Engineer: The target is a response regulator transcription factor from Massilia, possibly one domain of it: MSNTFTQRELEILRLLANGKQNKSIARELGISPFTVRDHLSAIFKKTGVASRFELGLLAVRGGYSVDSREDKSLLDL

The starting antibody Fv, numbered sequentially along each chain, is: VH: EVQLQQSGAELVRPGASVKLSCTTSGFPITDLIIHWVKQRPEQGLEWIGRLSLETGEIKYDPKFQGKATITVDTSSNTAYLHLSSLTSEDTAVYYCDGSSDSGSVRYWGPGTSVTVSS VL: DIVMTQSPSSLTVTTGEKVTMTCKSSQSYINFNVTVDSLTWYQQKPGQSPKLLIYWASNRASGVPDRFTGSGSGTDFTLSISGVQAEDLAVYYCQNGFGAPHTFGAGTKLELK

Here is the predicted structure of the unmutated complex.
């Protein structure tokens, strides 16, 4: 089973790990909430999670809550 | 108060099919992850499958692929377990349980007894 | 497929004793370099439906007495009951809580002498 995420999926995972809801994710990425739901469906299939809660936990524990360009230096403190 | 109600006992012949129901009250079925569990007489629990409306996925234990089919009617808050081609090995109590997204809360139905007898 | 192995199959104890039982999974669940310890413990008293005891390996469900303690990680999990009481006589099942199939262990039966 593929464990690679597309760039868009990574962006959605990061925002989900920071507690954003679909409408907020859609606004931040400049896409429709329907498109966010389609990406989430693909992520659910890739991860095999039973709920959005489980996905959020995976995302936080996997380090997706940290913006790799800005927030990574704060984590190293 | 959240309750899961299950359909009544079934006495069926080998080769027949049966459709068991699990109705939620006090909580919309759309807010639960519904699992179906088999327990043969004086034996342990066997997971059959689950339905998550949030993810849109139904998952089965491979042993029940082709034996069991899970469906749902959200307007009646009812999930169903269809069992086909019944044999004596299908004689069991069938539970439904509904879990919250985090798994911190889990509601079990009382079980439906299915007896397969010639 | 994941196999959940519970040990022992039965225990006979006196009230007030400490009891420990184990659940071992044949593999840990690893998703995107993250290990998930979503092991669930249930209690089933004779003639009753199962009841949730522990979720996510170590969290007691609401209303579960403090004498029940879940622990472990990876593939090795433990349920302990400190000061067993008569109402604790049941079969205890573990279940893989993350990633299908959500396989149950065969159970550990707790009995009084």
């Amino acid at each position: 089973m593929s464990n690679t995420f597309t760039q868009r999926e990574l962006e959605i995972l990061r925002l989900l790990a920071n507690g954003k809801q679909n409408k907020s994710i859609a606004r931040e990425l400049g896409i429709s909430p329907f498109t966010v739901r389609d990406h989430l469906s693909a992520i659910f299939k890739k991860t095999g999670v039973a709920s959005r809660f489980e996905l959020g936990l995976l995302a936080v524990r996997g380090g997706y809550s940290v913006d790799s360009r800005e927030d990574k230096s704060l984590l190293d403190l | 108060e959240v309750q899961l109600q299950q359909s009544g006992a079934e006495l069926v012949r080998p080769g027949a099919s049966v459709k068991l129901s699990c109705t939620t009250s006090g909580f919309p079925i759309t807010d639960l992850i519904i699992h179906w569990v088999k327990q043969r007489p004086e034996q342990g629990l066997e997971w059959i499958g689950r339905l998550s409306l949030e993810t849109g996925e139904i998952k089965y234990d491979p042993k029940f692929q082709g034996k069991a089919t899970i469906t749902v009617d959200t307007s009646s808050n009812t999930a169903y377990l269809h069992l086909s081609s019944l044999t004596s090995e299908d004689t069991a109590v069938y539970y439904c349980d509904g879990s919250s997204d985090s798994g911190s809360v889990r509601y079990w139905g009382p079980g439906t007894s299915v007896t397969v007898s010639s | 497929d994941i196999v959940m192995t519970q040990s022992p199959s039965s225990l006979t104890v006196t009230t007030g004793e400490k009891v420990t039982m184990t659940c071992k999974s044949s593999q840990s669940y690893i998703n995107f370099n993250v290990t998930v310890d979503s092991l669930t413990w249930y209690q089933q008293k004779p003639g009753q439906s199962p009841k949730l005891l522990i979720y996510w390996a170590s969290n007691r469900a609401s209303g579960v007495p403090d004498r029940f303690t879940g622990s472990g990680s990876g593939t090795d999990f433990t349920l302990s009951i400190s000061g067993v009481q008569a109402e604790d006589l049941a079969v205890y099942y573990c279940q893989n809580g993350f990633g299908a199939p959500h396989t149950f262990g065969a159970g550990t039966k707790l009995e009084l002498k």

Analyst: Every structure and effect on binding here is a computed prediction, presumably a reasonable guess, but not a measurement.

Engineer: Is glycine in place of heavy-chain Ser102, with histidine in place of light-chain Tyr29, likely to hurt the interaction?

Analyst: Yes, it likely does. Ser102 rests against target Phe53, while Tyr29 only grazes target Thr47. The mutant has no reliable pose, so the cause is unclear. The starting design remains the template.

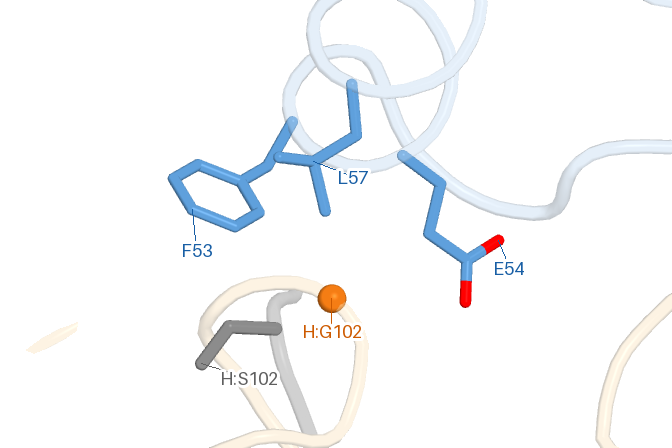
Glycine (new, orange) in place of heavy-chain Ser102 (old, gray), with target Phe53, Glu54 and Leu57 (blue). Here and below, any dashes link polar atoms that lie close in one sampled model; the text counts only contacts that most of the models share.

Engineer: Would lysine in place of heavy-chain Arg50, with alanine and proline in place of light-chain Phe98 and Gly99, be worse or better?

Analyst: Worse, by prediction. Arg50 meets target Ala50, Gly99 brushes target Gly48, and Phe98 covers target Val49, Glu54 and Leu58. The new contacts are uncertain, but alanine probably cannot fill the ring's space.

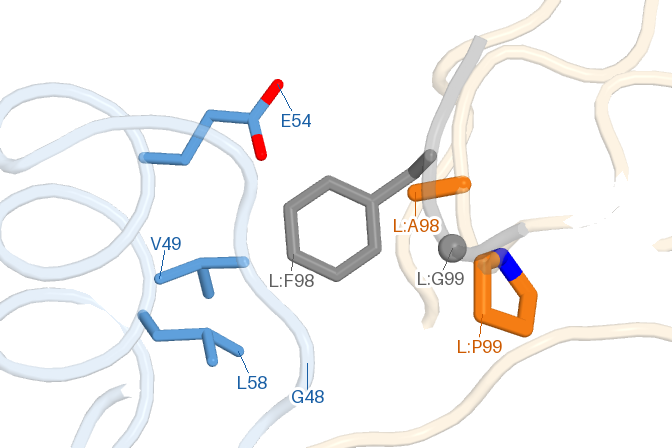
Light-chain Ala98 and Pro99 overlaid on the template's pose, with target Gly48, Val49, Glu54 and Leu58.

Engineer: Does predicted affinity improve with phenylalanine in place of heavy-chain Ser102, and aspartate and arginine in place of light-chain Phe32 and Phe98?

Analyst: No, predicted affinity drops. Phe32 lies against target Asn3, Phe5, Lys46 and Thr47. No dependable pose emerges, but trading two contacting rings for charges may suit these partly nonpolar surfaces poorly.

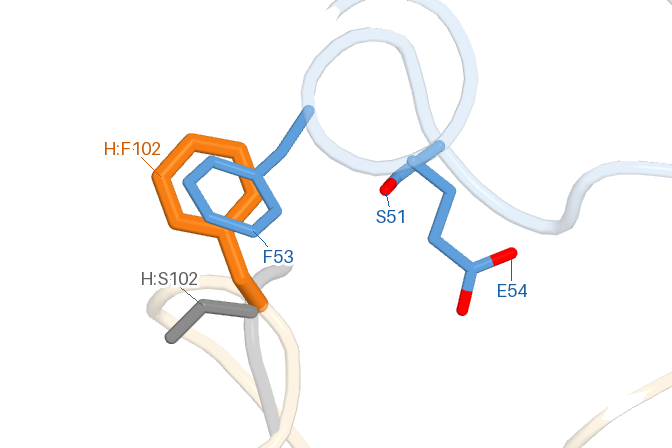
Heavy-chain Phe102 overlaid on the template's pose, with target Ser51, Phe53 and Glu54.

Engineer: Is tryptophan in place of heavy-chain Thr55, with alanine and tyrosine in place of light-chain Gly97 and Phe98, likely to hurt?

Analyst: Yes, it is expected to. Thr55 sits against target Phe44, Ala50 and Ser51, and Gly97 skims target Glu54. All three mutations add bulk, so crowding is plausible, though the pose is unresolved.

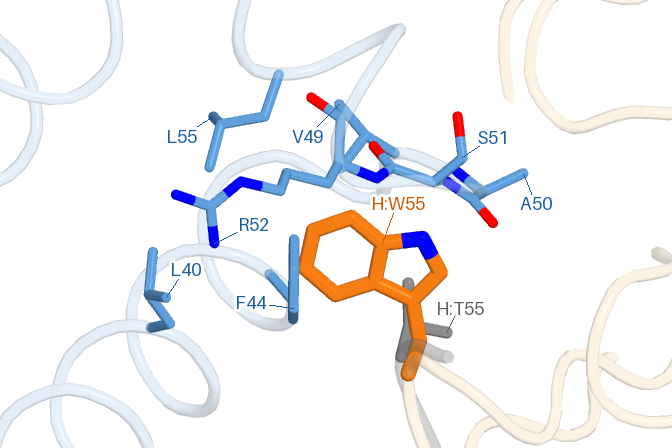
Heavy-chain Trp55 overlaid on the template's pose, with target Phe44, Ala50 and Ser51.

Engineer: Would isoleucine and histidine in place of heavy-chain Thr55 and Asp101 be worse or better?

Analyst: Better, by prediction, and this becomes the template. Ile55 still meets target Phe44, Ala50 and Ser51, and His101 keeps the backbone hydrogen bond to target Ser51. Isoleucine is branched like threonine but nonpolar, which may suit that phenylalanine and alanine. Neither mutation can be credited alone.

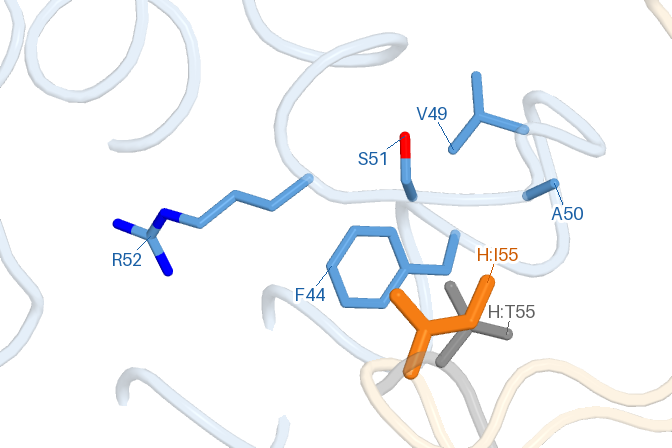
Isoleucine in place of heavy-chain Thr55, with target Phe44, Ala50 and Ser51.

Engineer: Does modelled affinity improve with lysine and tyrosine in place of heavy-chain Arg50 and Ile55, and glutamine and proline in place of light-chain Asn31 and Val34?

Analyst: No, modelled affinity drops sharply. In the template, Arg50 and Asn31 hydrogen-bond to the target backbone at Gly48 and Thr47, respectively. Changing their reach could break those bonds, although the mutant cannot be placed reliably.

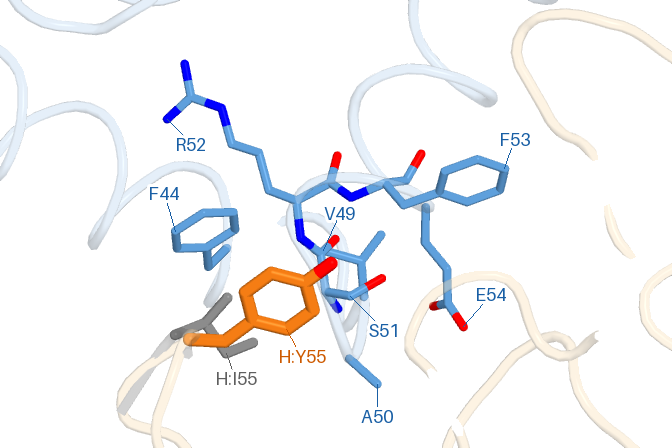
Heavy-chain Tyr55 overlaid on the template's pose, with target Phe44, Ala50 and Ser51.

Engineer: Are glycine, tyrosine and glutamate in place of heavy-chain Ser52, Glu57 and Ser102, with proline in place of light-chain Gly97, likely to hurt?

Analyst: Yes, the predicted harm is large. Ser52 hydrogen-bonds to the backbone of target Ala50, and glycine lacks the hydroxyl for that. Proline might also distort its loop, but no trustworthy pose confirms either idea.

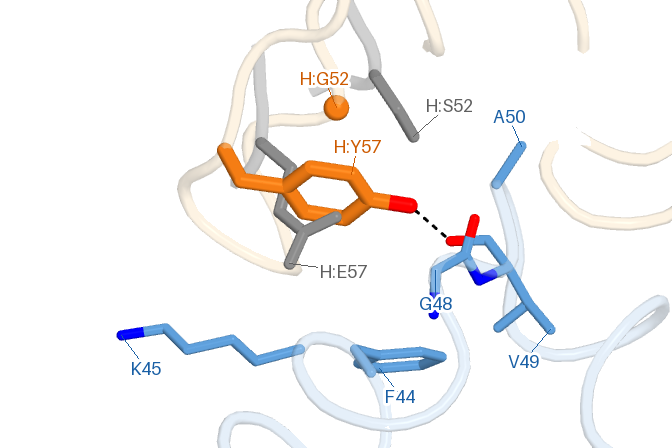
Heavy-chain Tyr57 and Gly52, with target Phe44, Lys45, Val49 and Ala50.

Engineer: Would phenylalanine in place of heavy-chain Ile33, with serine in place of light-chain Val34, be worse or better?

Analyst: Far worse, by prediction. Ile33 touches target Ala50, and Val34 leans on target Arg61. The ring may crowd the first site while serine offers less surface at the second, though the new arrangement is uncertain.

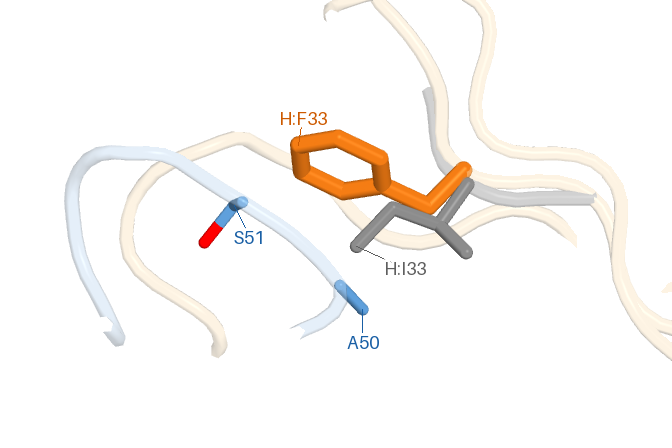
Heavy-chain Phe33 overlaid on the template's pose, with target Ala50 and Ser51.

Engineer: Does computed affinity improve with glycine in place of heavy-chain Glu57 and leucine in place of light-chain Gly97?

Analyst: No, computed affinity falls steeply. Glu57 only grazes target Phe44, Lys45 and Val49, as Gly97 does target Glu54, and the mutant has no clear pose. Such faint contacts do not explain the loss, though position 97 may lack room for leucine.

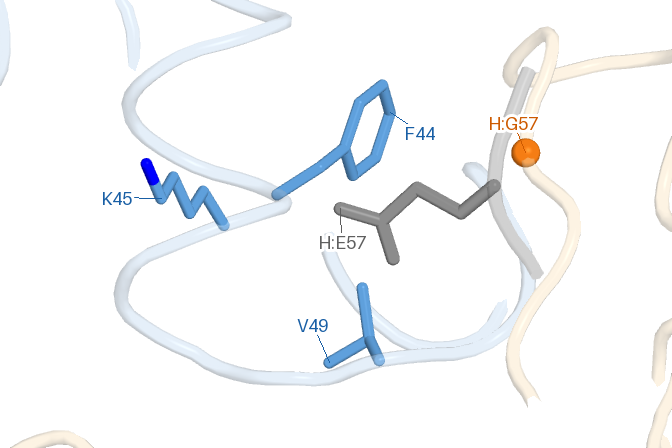
Glycine in place of heavy-chain Glu57, with target Phe44, Lys45 and Val49.

Engineer: Are aspartate, threonine and glutamate in place of heavy-chain Ser52, Glu54 and Ser102, with isoleucine in place of light-chain Phe98, likely to hurt?

Analyst: Yes, severely, in the prediction. Heavy-chain Ser52 and Glu54 hydrogen-bond to the target backbone at Ala50 and Arg52. The pose becomes uncertain, but both bonds may be lost along with Phe98's broad aromatic contact.

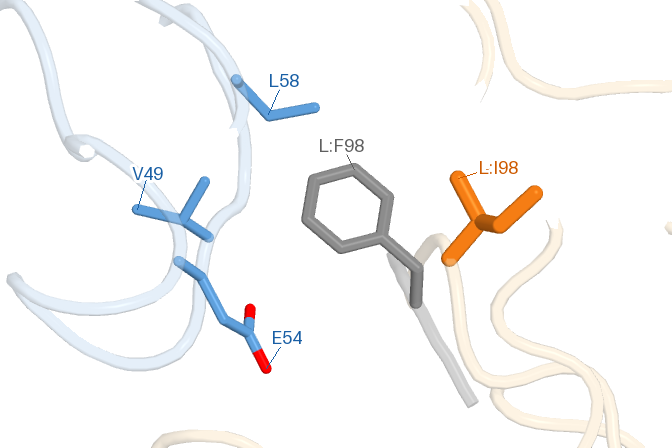
Light-chain Ile98 overlaid on the template's pose, with target Val49, Glu54 and Leu58.

Engineer: Would leucine, threonine and isoleucine in place of light-chain Asn31, Val34 and Thr35 be worse or better?

Analyst: Better, as modelled, so all three enter the template. Leu31 gives up a hydrogen bond to target Thr47 but still lies against it and target Leu58. Thr34 only brushes target Arg61 and Gly62, position 35 makes no steady contact, and heavy-chain Arg50 loses its bond to target Gly48.

Meanwhile, light-chain Trp56 gains target Leu58. Light-chain Phe32 leaves target Thr47 and now sits among target Phe5, Leu13, Leu55, Leu58, Ala59 and Tyr64. Nonpolar burial may outweigh the lost bonds.

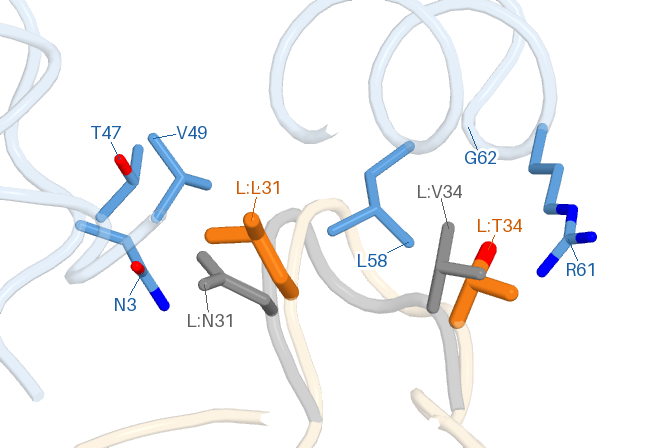
Light-chain Leu31 and Thr34, with target Thr47, Leu58, Arg61 and Gly62.

Engineer: Does predicted affinity improve with valine and threonine in place of heavy-chain Ile55 and Ser102, and tyrosine and threonine in place of light-chain Phe32 and Gly97?

Analyst: No, predicted affinity drops greatly. Tyr32 retains only target Phe5 from that pocket, while the other mutated positions keep their partners. The cost of burying a hydroxyl among nonpolar side chains is a likely reason, though this design does not isolate it.

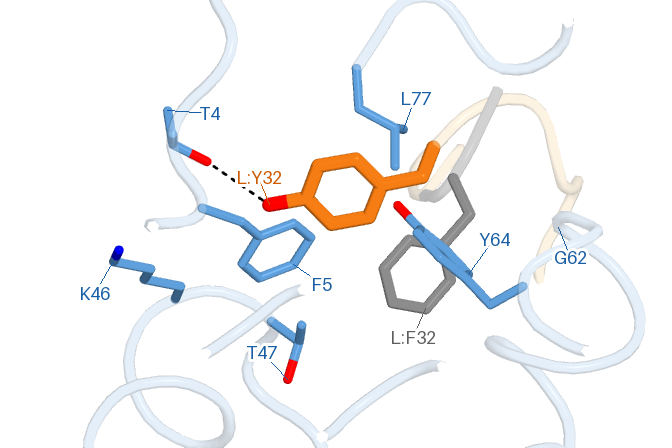
Tyrosine in place of light-chain Phe32, with target Phe5, Thr47 and Tyr64.

Engineer: Is leucine in place of heavy-chain Ile33, with lysine in place of light-chain Val36, likely to hurt?

Analyst: Yes, a large loss is expected. Ile33 contacts target Ala50, and Val36 contacts target Leu58. A charge beside that leucine is probably unfavorable, but without a credible pose the shape change at 33 remains suspect too.

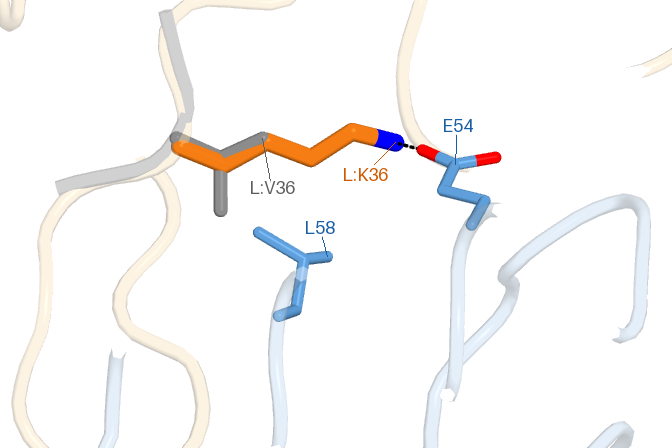
Lysine in place of light-chain Val36, with target Glu54 and Leu58.

Engineer: Would tyrosine and alanine in place of heavy-chain Ser52 and Ser102, with serines in place of light-chain Thr34 and Phe98, be worse or better?

Analyst: Much worse, by prediction. The new contacts are unresolved, but tyrosine probably cannot reproduce Ser52's bond to target Ala50, and serine is likely too small to replace Phe98 over target Val49 and Leu58.

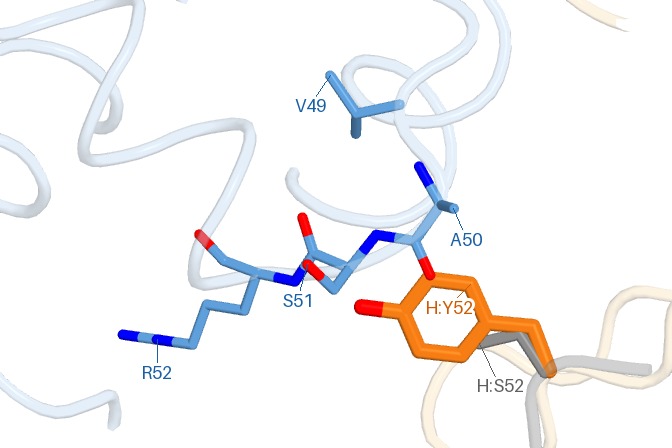
Heavy-chain Tyr52 overlaid on the template's pose, with target Val49, Ala50, Ser51 and Arg52.

Engineer: Does modelled affinity improve with phenylalanine and methionine in place of heavy-chain Ile33 and Glu57, and isoleucine and valine in place of light-chain Leu31 and Thr34?

Analyst: No, modelled affinity falls sharply. Ile31 keeps leucine's partners, and on the target Phe33 adds Ser51, Met57 reaches Phe44 and Lys45, and Val34 meets Arg61. Light-chain Phe32 also regains target Thr47.

However, heavy-chain Arg50 loses target Ala50, while target Ser51 loses its contact with heavy-chain Ile55 and its bond to heavy-chain His101. The added contacts may come at the expense of a more important fit.

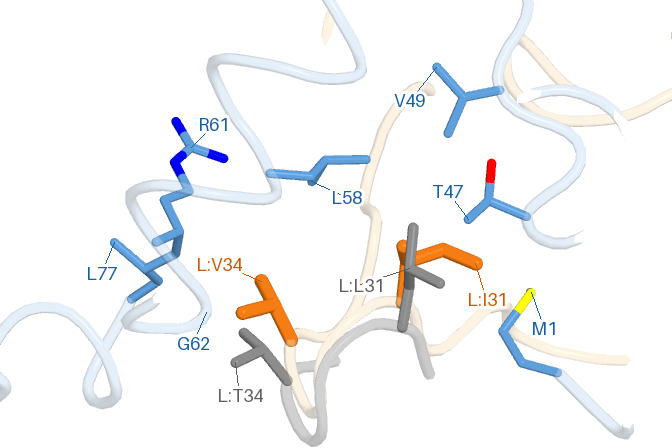
Light-chain Ile31 and Val34, with target Thr47, Leu58, Arg61 and Gly62.

Engineer: Are serine in place of heavy-chain Pro28, aspartates in place of heavy-chain Gly56 and Glu57, and isoleucine in place of light-chain Thr34 likely to hurt?

Analyst: No, they are predicted to help, and this becomes the template. Ile34 settles against target Arg61 and Gly62, which threonine only skimmed, perhaps because its larger nonpolar surface suits arginine's aliphatic stem. The new heavy-chain residues make no steady target contact but could contribute indirectly.

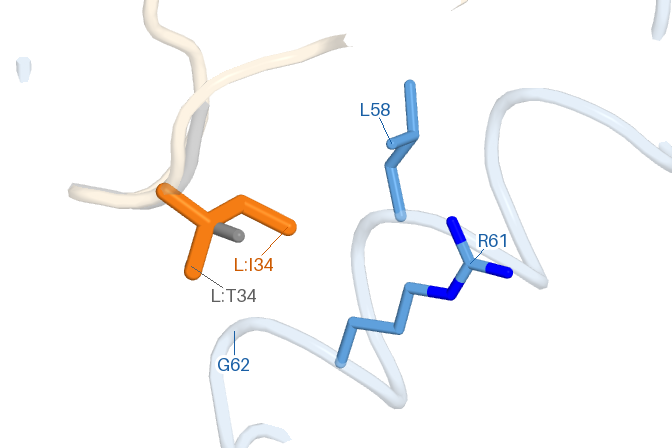
Isoleucine in place of light-chain Thr34, with target Leu58, Arg61 and Gly62.

Engineer: Would methionine and isoleucine in place of heavy-chain Ile55 and Ser102, with isoleucine and arginine in place of light-chain Phe32 and Ile34, be worse or better?

Analyst: Far worse, as computed. The pocket loses Phe32's ring, and Arg34 could be repelled by target Arg61. Both explanations are tentative, since no convincing pose emerges.

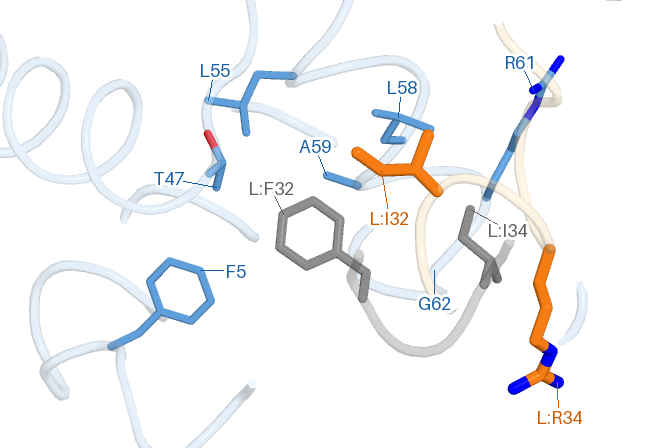
Light-chain Ile32 and Arg34 overlaid on the template's pose, with target Phe5, Leu55, Leu58 and Arg61.

Engineer: Which design is best overall?

Analyst: The current template, predicted to be far better than the start. It carries heavy-chain Ser28, Ile55, Asp56, Asp57 and His101, and light-chain Leu31, Ile34 and Ile35: VH: EVQLQQSGAELVRPGASVKLSCTTSGFSITDLIIHWVKQRPEQGLEWIGRLSLEIDDIKYDPKFQGKATITVDTSSNTAYLHLSSLTSEDTAVYYCDGSSHSGSVRYWGPGTSVTVSS VL: DIVMTQSPSSLTVTTGEKVTMTCKSSQSYILFNIIVDSLTWYQQKPGQSPKLLIYWASNRASGVPDRFTGSGSGTDFTLSISGVQAEDLAVYYCQNGFGAPHTFGAGTKLELK

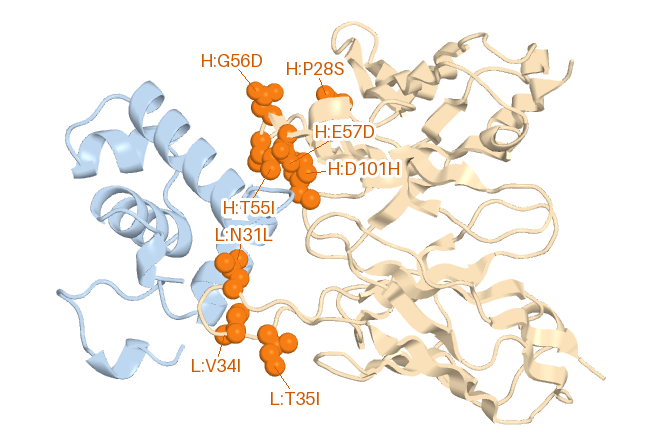
The final complex, with the target pale blue, the binder pale orange and side chains changed from the start as orange spheres.

Engineer: What does this target want from a binder?

Analyst: The predictions favor nonpolar light-chain residues around target Leu58: Phe32 in the pocket, aromatic Trp56 and Phe98, and aliphatic Leu31 and Val36, with Ile34 against target Arg61.

In the heavy chain, they favor a close fit along target Ala50 to Phe53. Ser52, Glu54 and the backbone of His101 supply hydrogen bonds, while Ile33, Arg50, Ile55 and small Ser102 supply packing.

They disfavor designs that replace light-chain Phe32 or Phe98, put charges against nonpolar patches, enlarge light-chain Gly97, or bring rings to heavy-chain 33, 52 or 55. Every design combines mutations, so each single-position preference remains an inference.